The starting design is a 114-residue nanobody modeled against a peptidase inhibitor of family I36 from Nonomuraea, whose sequence here may be a single domain.

Target: MNLSRSTAVALAAIAMTGPLLSTAGPAAARSASAWNCTSLSGSSDSTSDKGGRDVWAECHKGNEWVRAYFRAYKETLELEDHHGSDPNSVVAYLTVAGVGTARFEGAGLRDRSYDEGKAVSVKVCTSDSSTKVCHTQGGGRT

Starting nanobody: QVQLVETGGGLVQPGGSLRLSCTASGFTFDDYFMTWYRQAPGKQRELVAVINPGGDVSNYTDSVRGRFTISRDNTKNMVYLQMNSLKPEDTAVYYCNVRSLDSWGQGTQVTVSS

Predicted complex (target, then binder):
């Protein structure tokens, strides 16, 4: 406890007594080790399912990463958990327009059957804990 | 049983170009994202480029964006890294990698020196 509430005080107050934005500086330095959920996420036309689109959401931090990958061909969702430092399971949500959202916990390959032409988005979360980081990626289509 | 073999490294002057190739076997190549990493002496290994299974979406670390291009040929189980406008700081061992399988080649040395 002690300085847990004064956590930011202990870290930020020292460097920030001169009216600098140095509190943002340390936060920026810590954010360099934060999860990146955008640079490796995306969507693309399916090569095997005409009119379909694949979509994947990925978060990474250093050598750790998680990904939810929807393929329009055979309508599969592959969830990968390379977040070994956190014992909690990766979580993904698959949202299909007109159908709804399904939740998946833990790595694995799943398949579902949907009508063609529905917009798809996937959301990946680094764990099922309260400290999780999540990202939603759109652009998929069944 | 997964094998990844990199070729195409060498010595090149600053501003020069090289094309790295990686031959893959022992897995269903066109189901996986493919990645190039590099490691300079005394440094941690860093991601350079990644390409999706279909080959139409790629991403890069900022220091190489606009100079390097990753591509793949799924009919030959090959992945490539075209490196243009090379700089001394690009000197490293370059590795072909499948992150989902934690599988690595032995690497190919790229040295950029005048």

All structures and outcomes are computed, so every binding effect is a prediction rather than a measurement. Numbering runs sequentially along each chain, not by an antibody scheme.

The nanobody sits mainly on the target's strands. In CDR1, Phe33 lies against target Trp56, Arg67 and Tyr69, and the Asp31 backbone hydrogen-bonds to target Arg71. In CDR2, Val50 meets target Leu40, Pro53 meets Tyr69, and Asn52 and Val57 touch Trp56. Asn52 also hydrogen-bonds to target Ser44, and Asn59 to the Ser39 backbone. In CDR3, Arg99 forms a salt bridge with target Glu58 and rests on Trp65, close to the like-charged Arg67. Ser100 hydrogen-bonds to target Arg67 and Glu80.

Carrying S58A+N59M, the modeled complex appears more stable than the starting one. The pose shifts, and CDR2 position 59 trades its hydrogen bond to target Ser39 for packing against Leu40 and Trp56, a hydrophobic patch that plausibly suits methionine. Position 58 makes no lasting contact either way, but the two edits are not tested apart. This candidate becomes the current lead.

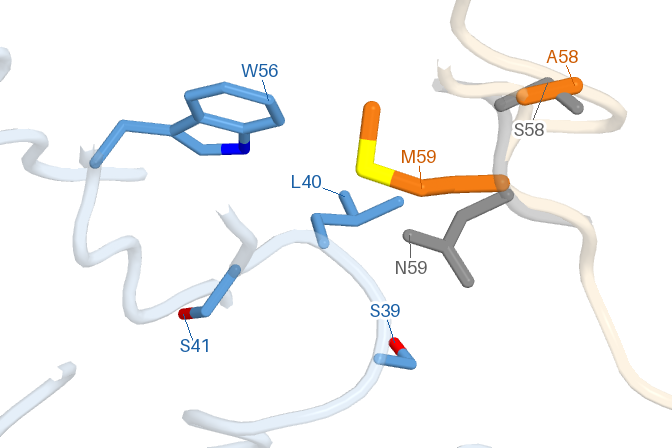
S58A+N59M near target Leu40 and Trp56, with the old binder overlaid on the new pose, old side chains gray, new ones orange and target residues blue. Dashes in these pictures mark polar contacts in a single prediction; the text goes by what most predictions agree on, which may be fewer bonds.

G54I: a worse binder than the current lead, by prediction. Gly54 in CDR2 only grazes target Thr47, whereas isoleucine packs against it in a shifted pose. The added contact does not explain the loss, though a branched hydrophobic residue may fit this loop poorly. Glycine stays.

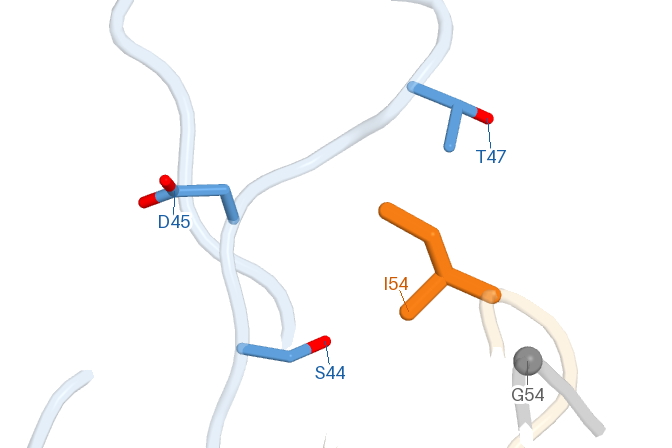
G54I with target Ser44, Asp45 and Thr47.

With R99S+S100N, predicted binding gets much worse. The model cannot place the binder reliably, so the new contacts are unknown. Serine cannot reproduce Arg99's salt bridge to target Glu58, but the change at Ser100 could also contribute. Both edits are dropped.

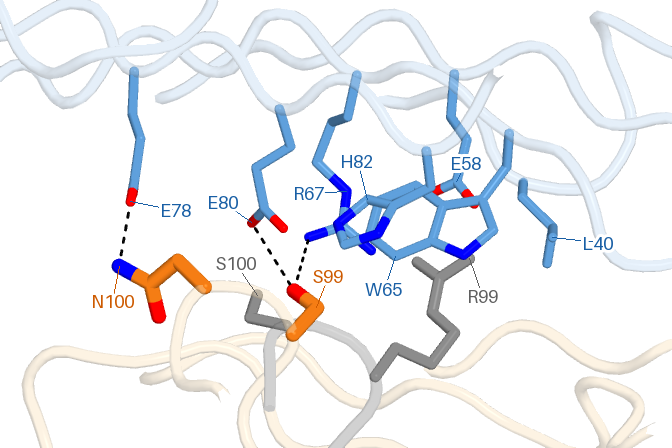
R99S+S100N with target Glu58, Trp65, Arg67 and Glu80.

If the binder takes on R99T, its engagement is expected to be severely impaired. Again no dependable pose emerges. Threonine is short and neutral, so losing the charge and reach that serve target Glu58 and Trp65 is the likely cause. Arg99 stays.

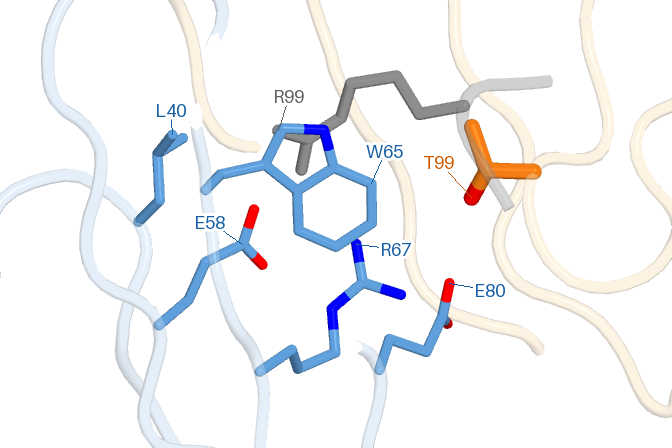
R99T with target Glu58, Trp65 and Arg67.

G54N versus the current lead: about equivalent in predicted binding. In a shifted pose, asparagine goes well beyond glycine's faint contact, packing on target Thr47 and hydrogen-bonding to both it and the Asp45 backbone. These bonds may only repay the cost of displacing water or losing glycine's flexibility. The edit is not kept.

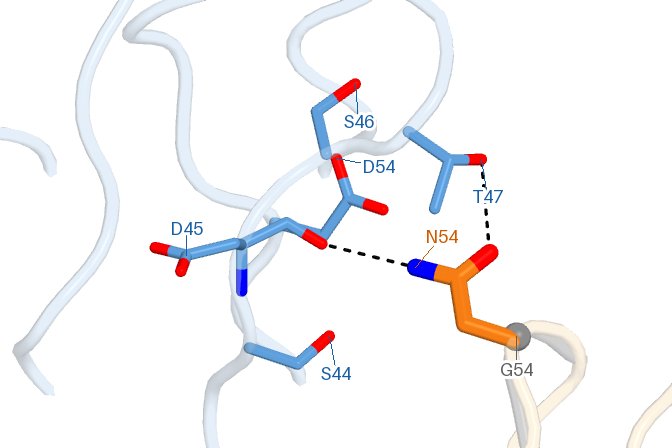
G54N with target Asp45 and Thr47.

Introduce D56N and the prediction is an improvement in binding. Binder Asp56 in CDR2 only brushes target Ser44 and Asp45, while asparagine hydrogen-bonds to the Asp45 backbone as the pose adjusts. The amide can donate a hydrogen bond and removes a negative charge near an acidic residue, and either could help. D56N joins the current lead.

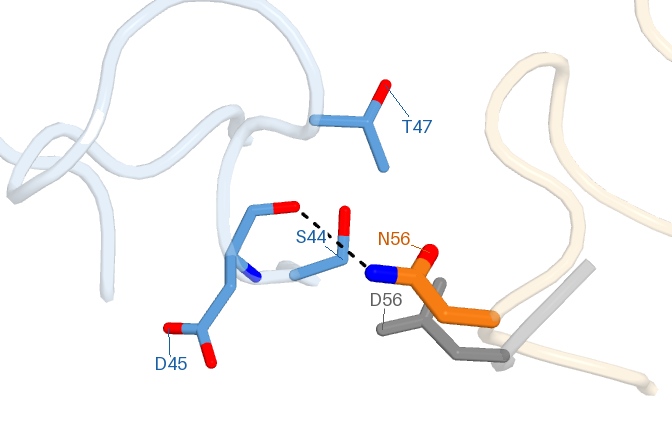
D56N with target Ser44, Asp45 and Thr47.

Carrying F33W+R99K, the modeled complex appears far less stable than the current lead's. Trp33 touches the same target residues as phenylalanine, and Lys99 keeps the Glu58 salt bridge and Trp65 contact. Yet the pose moves: binder Asn56 gains contact with target Thr47, but Val50 leaves Leu40, and Asn52 loses both Ser44 and Trp56. The larger ring may displace CDR2, or lysine may be a poor substitute for arginine. Neither edit can be singled out, and neither is kept.

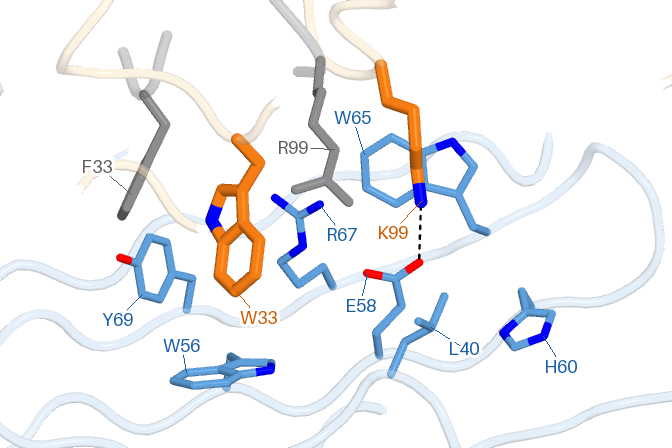
F33W+R99K with target Trp56, Glu58, Trp65, Arg67 and Tyr69.

D31N+S100E: essentially no change in predicted binding. Position 31 still holds target Arg71 through its backbone. Glu100 replaces serine's hydrogen bonds with a salt bridge to target Arg67 and packing on Trp65 and Glu80, and binder Asn56 reaches Ser44 in the shifted pose. Repulsion from Glu80 may cancel these gains. The current lead stands.

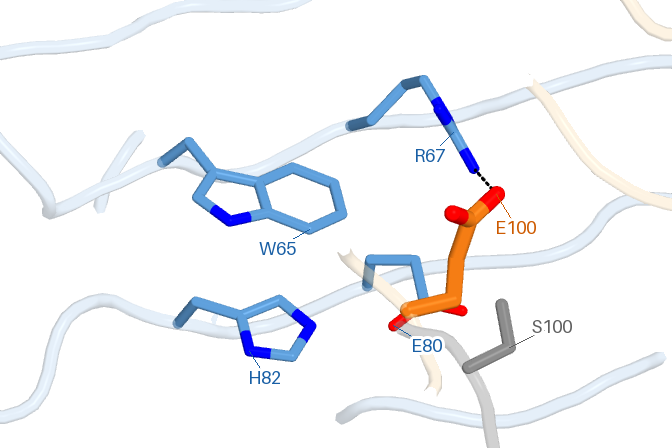
S100E with target Trp65, Arg67 and Glu80.

When it comes to P53W, modeled binding gets much worse. Proline touches only target Tyr69, whereas tryptophan spreads across Asp54, Trp56, Tyr69 and Arg71. The pose shifts, giving binder Asp31 a salt bridge to Arg71 but costing Ser100 its hydrogen bond to Arg67. The bulk may lever the binder out of position, and proline may also help shape CDR2. Pro53 stays.

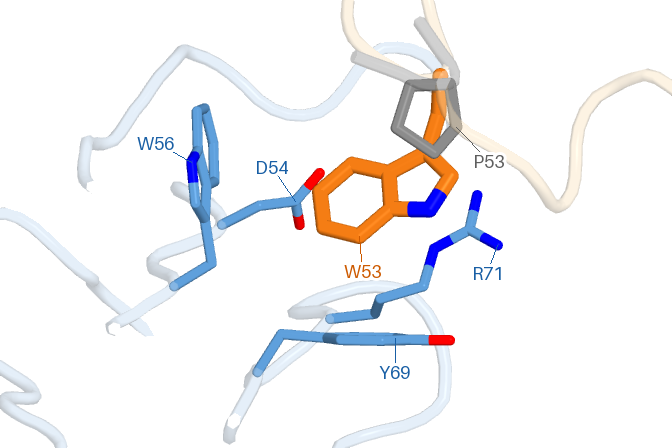
P53W with target Asp54, Trp56, Tyr69 and Arg71.

If the binder takes on N52F+M59N, its engagement is predicted to be badly impaired. No trustworthy pose results. Phenylalanine cannot supply Asn52's hydrogen bond to target Ser44, and reverting position 59 removes the methionine that lies on Leu40 and Trp56. Either could matter, and both edits are discarded.

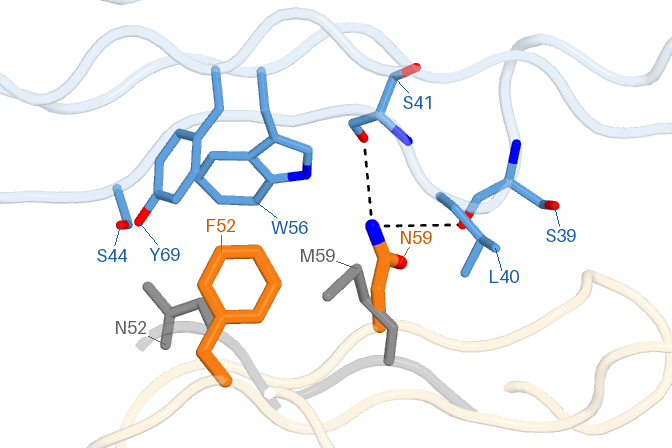
N52F+M59N with target Leu40, Ser44 and Trp56.

N52R versus the current lead: far weaker, as computed. The model finds no convincing placement. Arginine can donate hydrogen bonds, but it is probably too long for the space asparagine occupies by target Ser44 and Trp56. Asn52 stays.

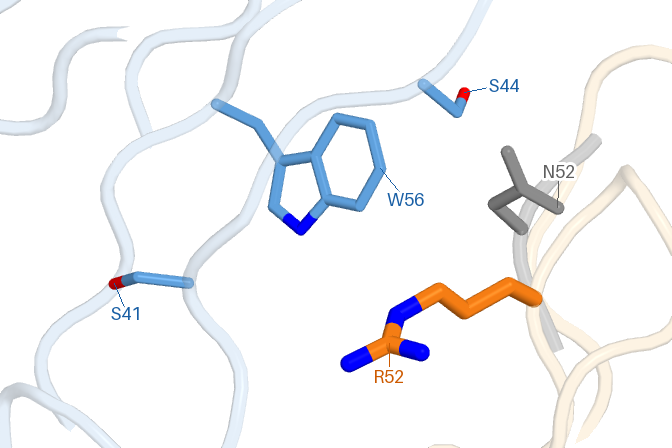
N52R with target Ser41, Ser44 and Trp56.

Introduce N52Y+N56D and the result is a steep decline in predicted binding. With the pose uncertain, the explanation rests on the old contacts. A large ring replaces the amide bonded to target Ser44, and position 56 reverts to the less favored aspartate near Asp45. Their shares cannot be separated, and neither is kept.

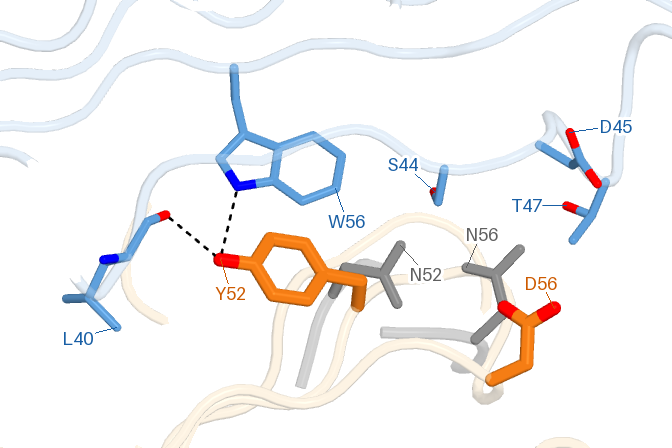
N52Y+N56D with target Ser44, Asp45 and Trp56.

Carrying N52W, the modeled complex appears much less stable than the current lead's. Tryptophan packs on target Trp56 and Tyr69 and hydrogen-bonds to Tyr69, but the Ser44 bond is gone. As the pose shifts, binder Asp31 loses Arg71, Phe33 loses Trp56, and Pro53 loses Tyr69. This suggests crowding, consistent with the other large residues tried at 52. The edit is dropped.

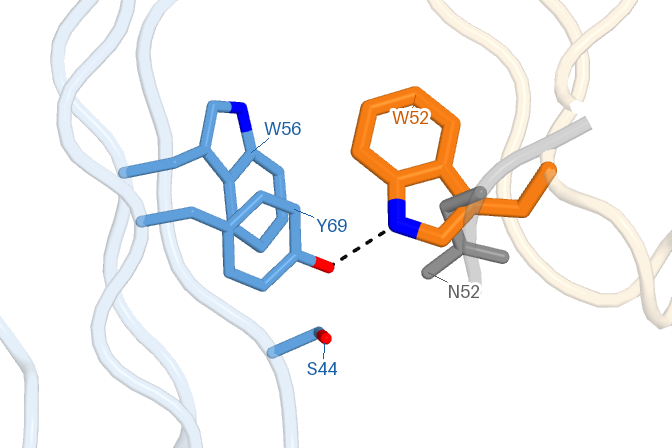
N52W with target Ser44, Trp56 and Tyr69.

R99I: a far worse binder, by prediction. No reliable pose is found. Isoleucine might pack on target Trp65 but offers Glu58 no charged partner, so hydrophobicity alone seems insufficient here. Arg99 stays.

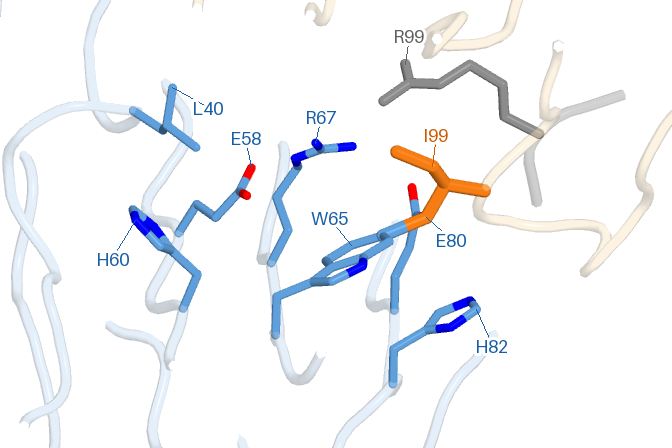
R99I with target Glu58, Trp65 and Arg67.

Now, with V57Y, predicted binding gets better. In the current lead, Val57 in CDR2 touches target Ser44 and Trp56. Tyrosine keeps both and extends over Gly42 and Ser43, while binder Asn56 gains a hydrogen bond to Ser44. These small strand residues likely leave room for a flat ring without disturbing its neighbors. V57Y joins the current lead.

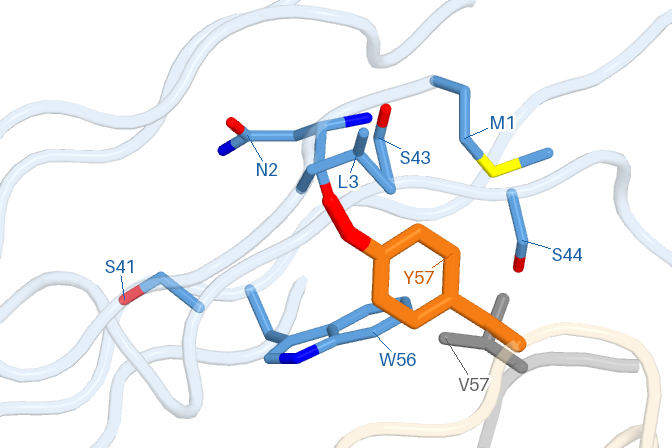
V57Y with target Ser43, Ser44 and Trp56.

If the binder takes on R99S alone, its engagement is expected to be greatly impaired. Serine still touches target Trp65 in a shifted pose, but the Glu58 salt bridge disappears, along with binder Ser100's hydrogen bond to Arg67. Escaping the like charge of Arg67 apparently does not compensate. The edit is not kept.

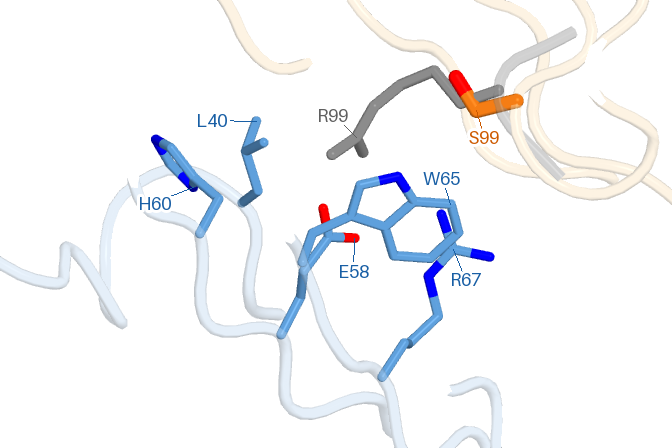
R99S with target Glu58, Trp65 and Arg67.

The best design carries S58A+D56N+V57Y+N59M, all in CDR2. It is predicted to bind far better than the start, with a confidently modeled interface in which framework Leu47 also meets target Leu40.

Final nanobody: QVQLVETGGGLVQPGGSLRLSCTASGFTFDDYFMTWYRQAPGKQRELVAVINPGGNYAMYTDSVRGRFTISRDNTKNMVYLQMNSLKPEDTAVYYCNVRSLDSWGQGTQVTVSS

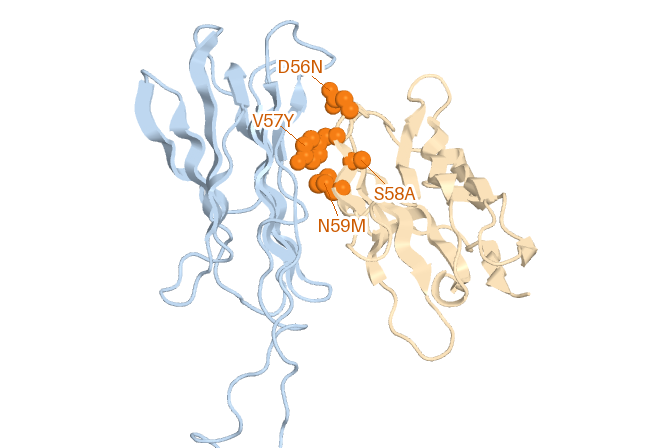
The final complex, with the target pale blue, the binder pale orange and side chains that differ from the start as orange spheres.

For this target, the predictions favor keeping the central contacts and extending those of CDR2. Binder position 99 suits arginine, facing target Glu58 and Trp65. Shorter neutral residues fare badly there, and lysine, tried only alongside F33W, remains unresolved. Position 52 suits a compact amide by target Ser44 and Trp56, with Pro53 and Phe33 retained against Tyr69.

The predicted gains come with a neutral hydrogen-bond donor at binder position 56 near target Asp45, an aromatic ring at 57 over Gly42 to Ser44, and a flexible hydrophobic chain at 59 on Leu40 and Trp56, the last tested together with Ala58. Position 54 accepts glycine or asparagine, and 100 accepts serine or, alongside D31N, glutamate. The predictions argue against bulk at 52 or 53, isoleucine at 54, and assuming that extra contacts alone make a better binder.